Q: What is the target?

A: A DUF4326 domain-containing protein from Oshimavirus, or possibly one domain of it. The site spans helices, strands and loops, with both charged and nonpolar side chains.

Q: Here is the target: MPLKIYITNKRRGGKGIYVGRPSVLGNPFRLKSEADRDRVCELYRDWLNEELKTNKAIRAELNRLYRLLIERGELELTCWCAPARCHAEEIAELLASAALQRGYEVIIEYKG

And the starting antibody Fv: VH: EVKLVESGGDLVKPGGSLKLSCAASGFTFSNYFMSWVRQTPDKRLEWVATILPDGNKTYYPDSVKGRFTISRDNAKNTLYLQIDSLKSEDTAIYFCARLGLGGTFLYWGQGTSVTVSS VL: DIVMTQSPATLSVTPGDRVSLSCRASQTIDRQLHWYQQKSHESPRLLIKFASILESGIPSRFSGSGSGSDFTLSINSVEPEDVGVYYCQNARTMYSTFGGGTKLEIK

How should I read the trials?

A: Structures and outcomes alike are computed, not measured. H: and L: mark the binder's heavy and light chains, and unprefixed residues are the target's. Numbering is sequential along each chain. Each trial edits, and is compared with, the template, the best design so far.

Q: We begin with H:leucine 101 to phenylalanine. The leucine packs against Glu89, Glu93, Ile108 and Tyr110, and its backbone hydrogen-bonds to Glu93. Is the variant predicted to bind less well?

A: No, better, so it becomes the template. H:Phe101 keeps those contacts and reaches Ile7. The larger ring probably fills this partly nonpolar pocket more fully.

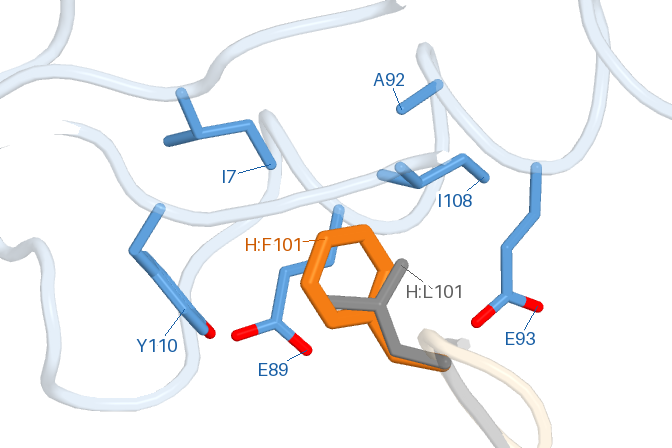
H:leucine 101 to phenylalanine, old side chain gray and new orange, with target Ile7, Glu93, Ile108 and Tyr110 in blue. Dashes in these pictures mark polar contacts in a single prediction; the text counts only contacts that most of the models share.

Q: Next come H:asparagine 56 to tryptophan and L:isoleucine 53 to valine. The asparagine grazes Gln101, and the isoleucine rests on Pro83 and Tyr110. Is predicted binding stronger or weaker?

A: Weaker, so neither is kept. H:Trp56 packs against Gln101, but the shorter L:Val53 loses Tyr110. That loss may matter, though either edit could be responsible.

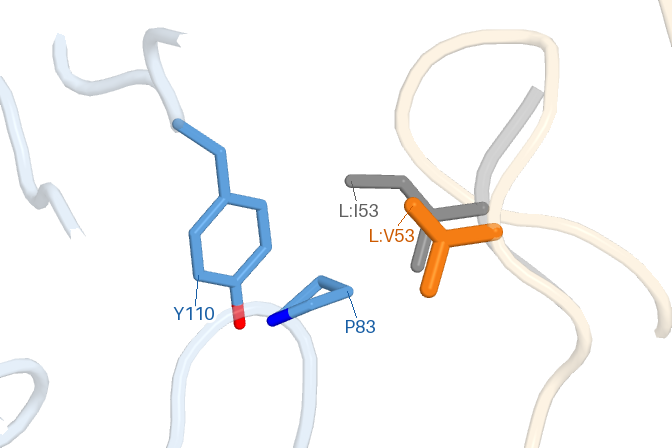
L:isoleucine 53 to valine, with Pro83 and Tyr110.

Q: L:glutamine 32 touches Ile107 and hydrogen-bonds to Glu109. Does changing it to asparagine make a better predicted binder?

A: It does, and the edit is carried forward. L:Asn32 hydrogen-bonds to the backbone of Ile108 instead. The glutamine makes that bond in the starting design too, so perhaps the shorter amide simply holds it with less flexing.

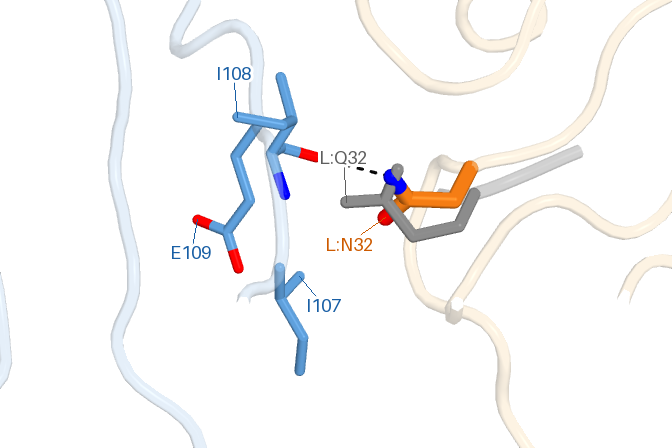
L:glutamine 32 to asparagine, with Ile107, Ile108 and Glu109.

Q: Take H:asparagine 31 to valine with H:glycine 103 to arginine. The asparagine packs against Arg45 and Asn49, and hydrogen-bonds to Asp46 and, through its backbone, Arg45. The glycine has no lasting contact. Is the variant expected to bind less well?

A: No, better, and both edits join the template. H:Val31 loses only the Asp46 bond, while H:Arg103 gains one to the backbone of Val106. That added reach may help, but the credit cannot be divided.

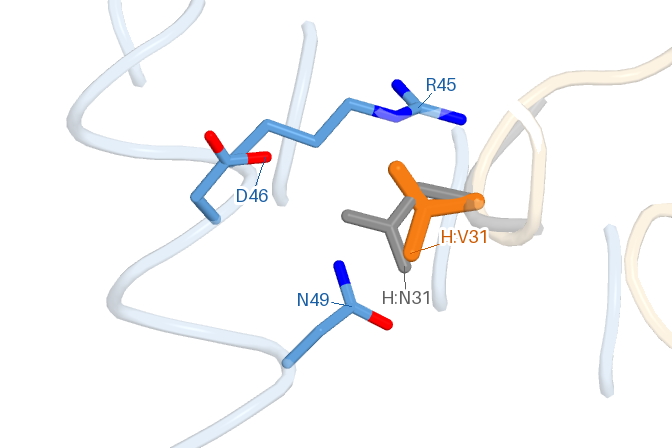
H:asparagine 31 to valine, with Arg45, Asp46 and Asn49.

Q: H:tyrosine 59 brushes Leu100. With phenylalanine there, is modelled binding stronger or weaker?

A: About equal, so the template stays. H:Phe59 packs against Leu100, and L:Thr93 picks up Glu105, without evident benefit. The hydroxyl seems dispensable.

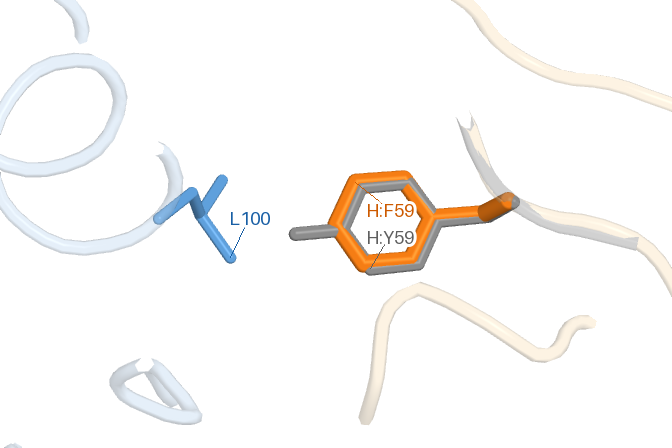
H:tyrosine 59 to phenylalanine, with Leu100.

Q: L:methionine 94 lies against Leu100. Does changing it to tyrosine improve predicted binding?

A: No, it worsens it, and the methionine stays. L:Tyr94 also lies against Leu100, so the contacts don't explain this. A flexible chain may fit better than a rigid ring.

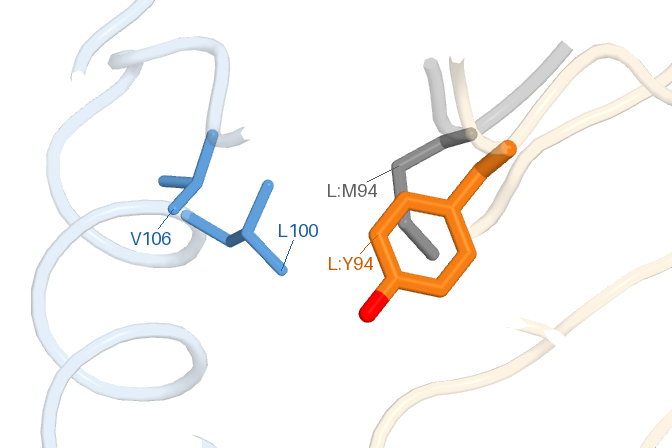
L:methionine 94 to tyrosine, with Leu100 and Val106.

Q: Now H:arginine 103 to lysine and L:phenylalanine 50 to valine. The arginine bonds to Val106's backbone, and the phenylalanine covers Ile108 and Tyr110. Is the variant predicted to bind less well?

A: Yes, far less well, and both are dropped. H:Lys103 keeps the bond, but L:Val50 loses steady contact, and H:Phe101 no longer packs against Glu93. The missing ring is the likelier cause, though it isn't isolated.

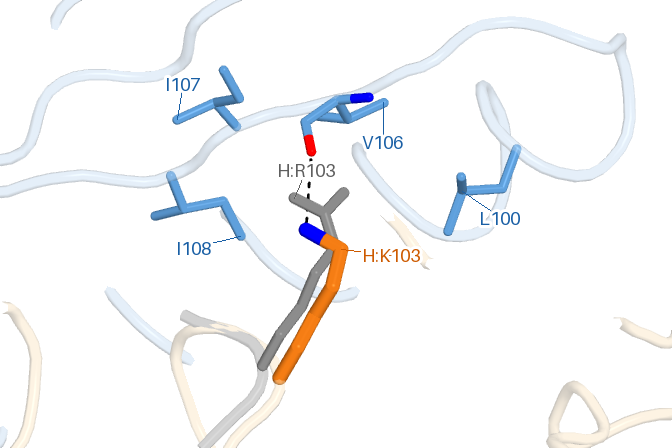
H:arginine 103 to lysine, with Leu100, Val106, Ile107 and Ile108.

Q: H:aspartate 54 hydrogen-bonds to Gln101. With glycine there, is computed binding stronger or weaker?

A: Neither, and the template stands. H:Gly54 only skims Gln101. The lost bond appears to be worth little, perhaps because water can replace it.

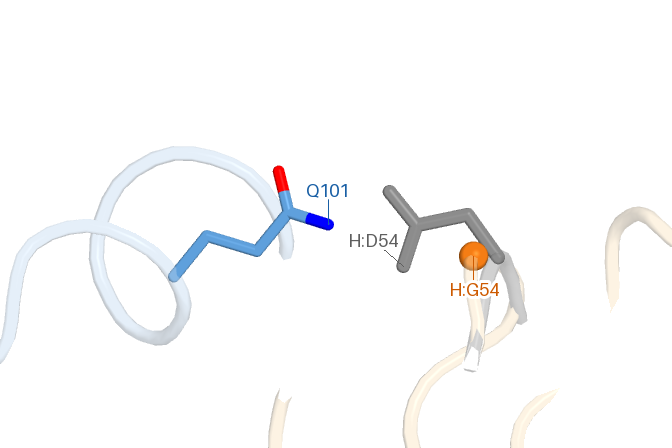
H:aspartate 54 to glycine, with Gln101.

Q: Consider H:valine 31 to arginine with H:glycine 102 to asparagine. The valine packs against Arg45 and Asn49, with a backbone bond to Arg45, and the glycine grazes Glu93. Do these make a better predicted binder?

A: No, a worse one, so neither is kept. H:Arg31 retains the backbone bond and forms a salt bridge with Glu50, but stops packing against Arg45 and nears the like-charged Lys53. H:Asn102 brushes Glu93 and Ile108, and H:Arg98 is no longer near Arg85. Repulsion, lost packing or lost glycine flexibility could outweigh the bridge.

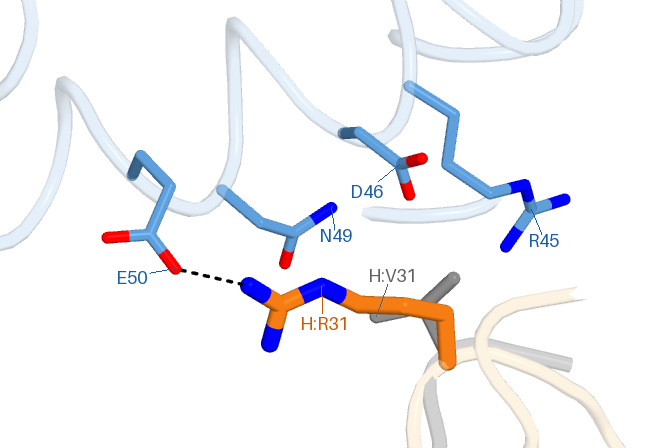
H:valine 31 to arginine, with Arg45, Asn49 and Glu50.

Q: H:tyrosine 107 just reaches Glu42. Is a leucine variant expected to bind less well?

A: No, about as well, and the template stays. H:Leu107 makes no steady contact, and H:Arg98 again loses its closeness to Arg85. The tyrosine's light touch probably contributes little.

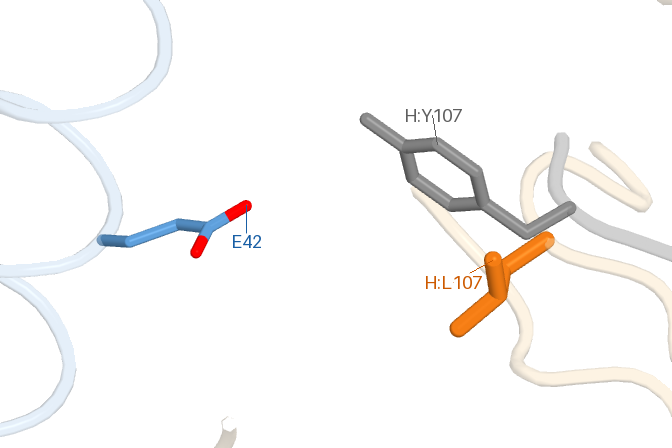
H:tyrosine 107 to leucine, with Glu42.

Q: What about L:phenylalanine 50 to serine with L:isoleucine 53 to threonine? The phenylalanine covers Ile108 and Tyr110, the isoleucine Pro83 and Tyr110. Is predicted binding stronger or weaker?

A: Weaker, so both are discarded. L:Ser50 only skims Tyr110, and L:Thr53 holds just Pro83, although H:Gly102 gains a backbone bond to Glu93. Together with the earlier valine variants, this suggests the patch needs nonpolar bulk.

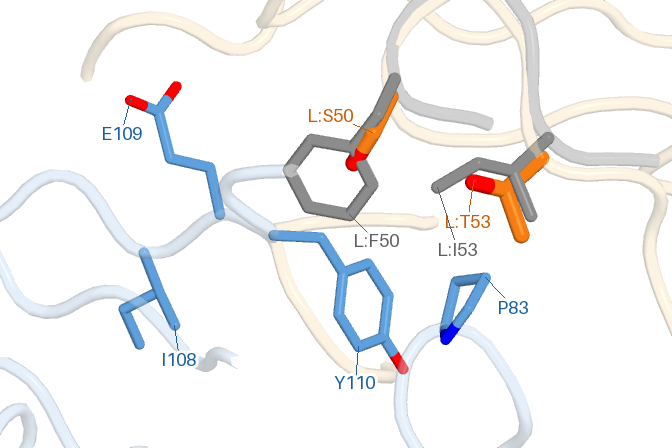
L:phenylalanine 50 to serine and L:isoleucine 53 to threonine, with Pro83, Ile108 and Tyr110.

Q: Next are H:valine 31 back to asparagine and H:phenylalanine 101 back to leucine. The valine meets Arg45 and Asn49, and the phenylalanine meets Ile7, Glu89, Glu93, Ile108 and Tyr110. Does reverting improve modelled binding?

A: No, it worsens it, and the template holds. H:Asn31 regains the Asp46 bond, and H:Leu101 touches the same residues as the ring, even Ile7. The ring's advantage in the first trial therefore probably lies in snugger filling, though position 31 may contribute here too.

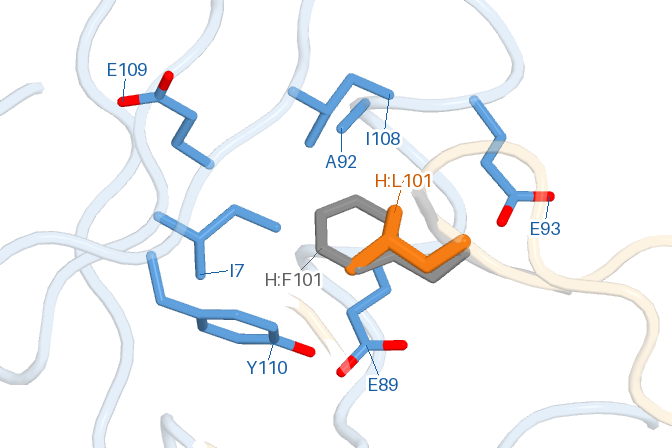
H:phenylalanine 101 to leucine, with Ile7, Glu93, Ile108 and Tyr110.

Q: Take H:aspartate 54 to proline with L:arginine 92 to proline. The aspartate bonds to Gln101, and the arginine brushes Val106 and Ile107. Is the variant predicted to bind less well?

A: No, about as well, and neither is adopted. H:Pro54 packs against Gln101, while H:Asn56 now packs against it and hydrogen-bonds to it. L:Pro92 keeps the same light touches. Both positions seem tolerant.

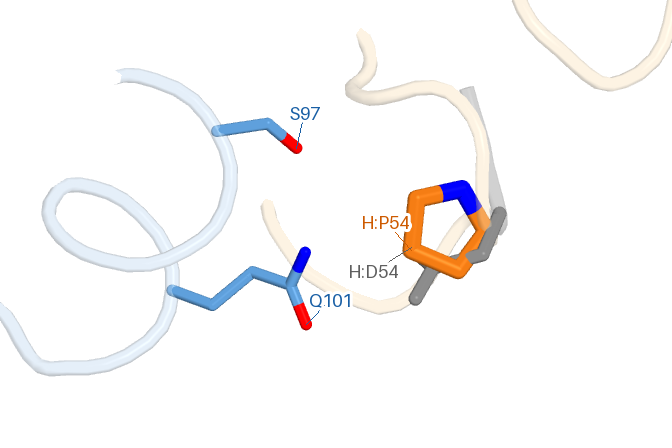
H:aspartate 54 to proline, with Ser97 and Gln101.

Q: H:arginine 103 bonds to Val106's backbone. With tyrosine there, is expected binding stronger or weaker?

A: About equal, so the arginine remains. H:Tyr103 keeps the bond and packs against Ile108, while L:Met94 loses Leu100. A long hydrogen-bonding side chain seems to serve here without positive charge.

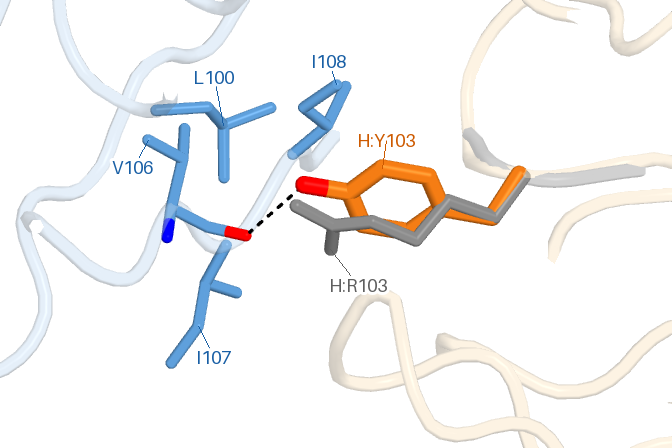
H:arginine 103 to tyrosine, with Leu100, Val106 and Ile108.

Q: H:arginine 98 forms a salt bridge with Glu42 but sits near the like-charged Arg85. Does changing it to tyrosine make a better predicted binder?

A: No, a far worse one, and the arginine stays. H:Tyr98 only grazes both residues. The bridge probably gives much more than the repulsion costs.

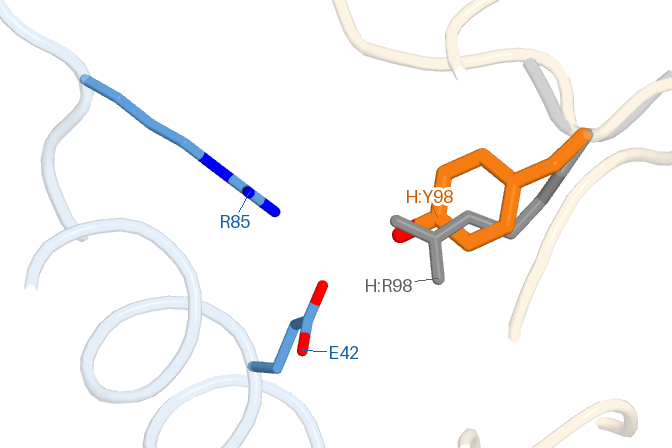
H:arginine 98 to tyrosine, with Glu42 and Arg85.

Q: Which design is best overall?

A: The template from the fourth trial, carrying H:Val31, H:Phe101, H:Arg103 and L:Asn32. It is predicted to bind far better than the start, with a confidently modelled interface.

Its sequence is: VH: EVKLVESGGDLVKPGGSLKLSCAASGFTFSVYFMSWVRQTPDKRLEWVATILPDGNKTYYPDSVKGRFTISRDNAKNTLYLQIDSLKSEDTAIYFCARLGFGRTFLYWGQGTSVTVSS VL: DIVMTQSPATLSVTPGDRVSLSCRASQTIDRNLHWYQQKSHESPRLLIKFASILESGIPSRFSGSGSGSDFTLSINSVEPEDVGVYYCQNARTMYSTFGGGTKLEIK

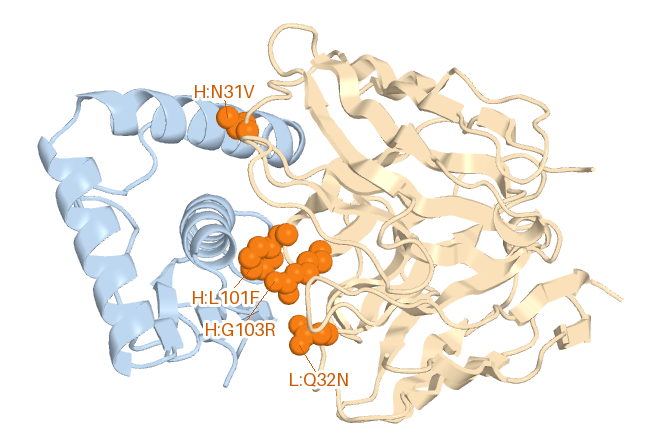
The whole final complex, target pale blue and binder pale orange, with side chains that differ from the start as orange spheres.

Q: What does this target want from a binder?

A: The predictions favor an aromatic ring at H:101, between Ile7, Glu93, Ile108 and Tyr110, and arginine at H:98 to pair with Glu42. They favor a short amide at L:32 for Ile108's backbone, and methionine over tyrosine at L:94 against Leu100.

Paired edits suggest, less firmly, bulky nonpolar residues at L:50 and L:53 around Tyr110, and valine at H:31 combined with a long side chain at H:103 that bonds to Val106's backbone. H:54, H:59, H:107 and L:92 tolerate the changes tried.

The predictions argue against giving up the Glu42 salt bridge, shrinking the side chains around Ile108 and Tyr110 at H:101, L:50 and L:53, and possibly placing positive charge near Lys53.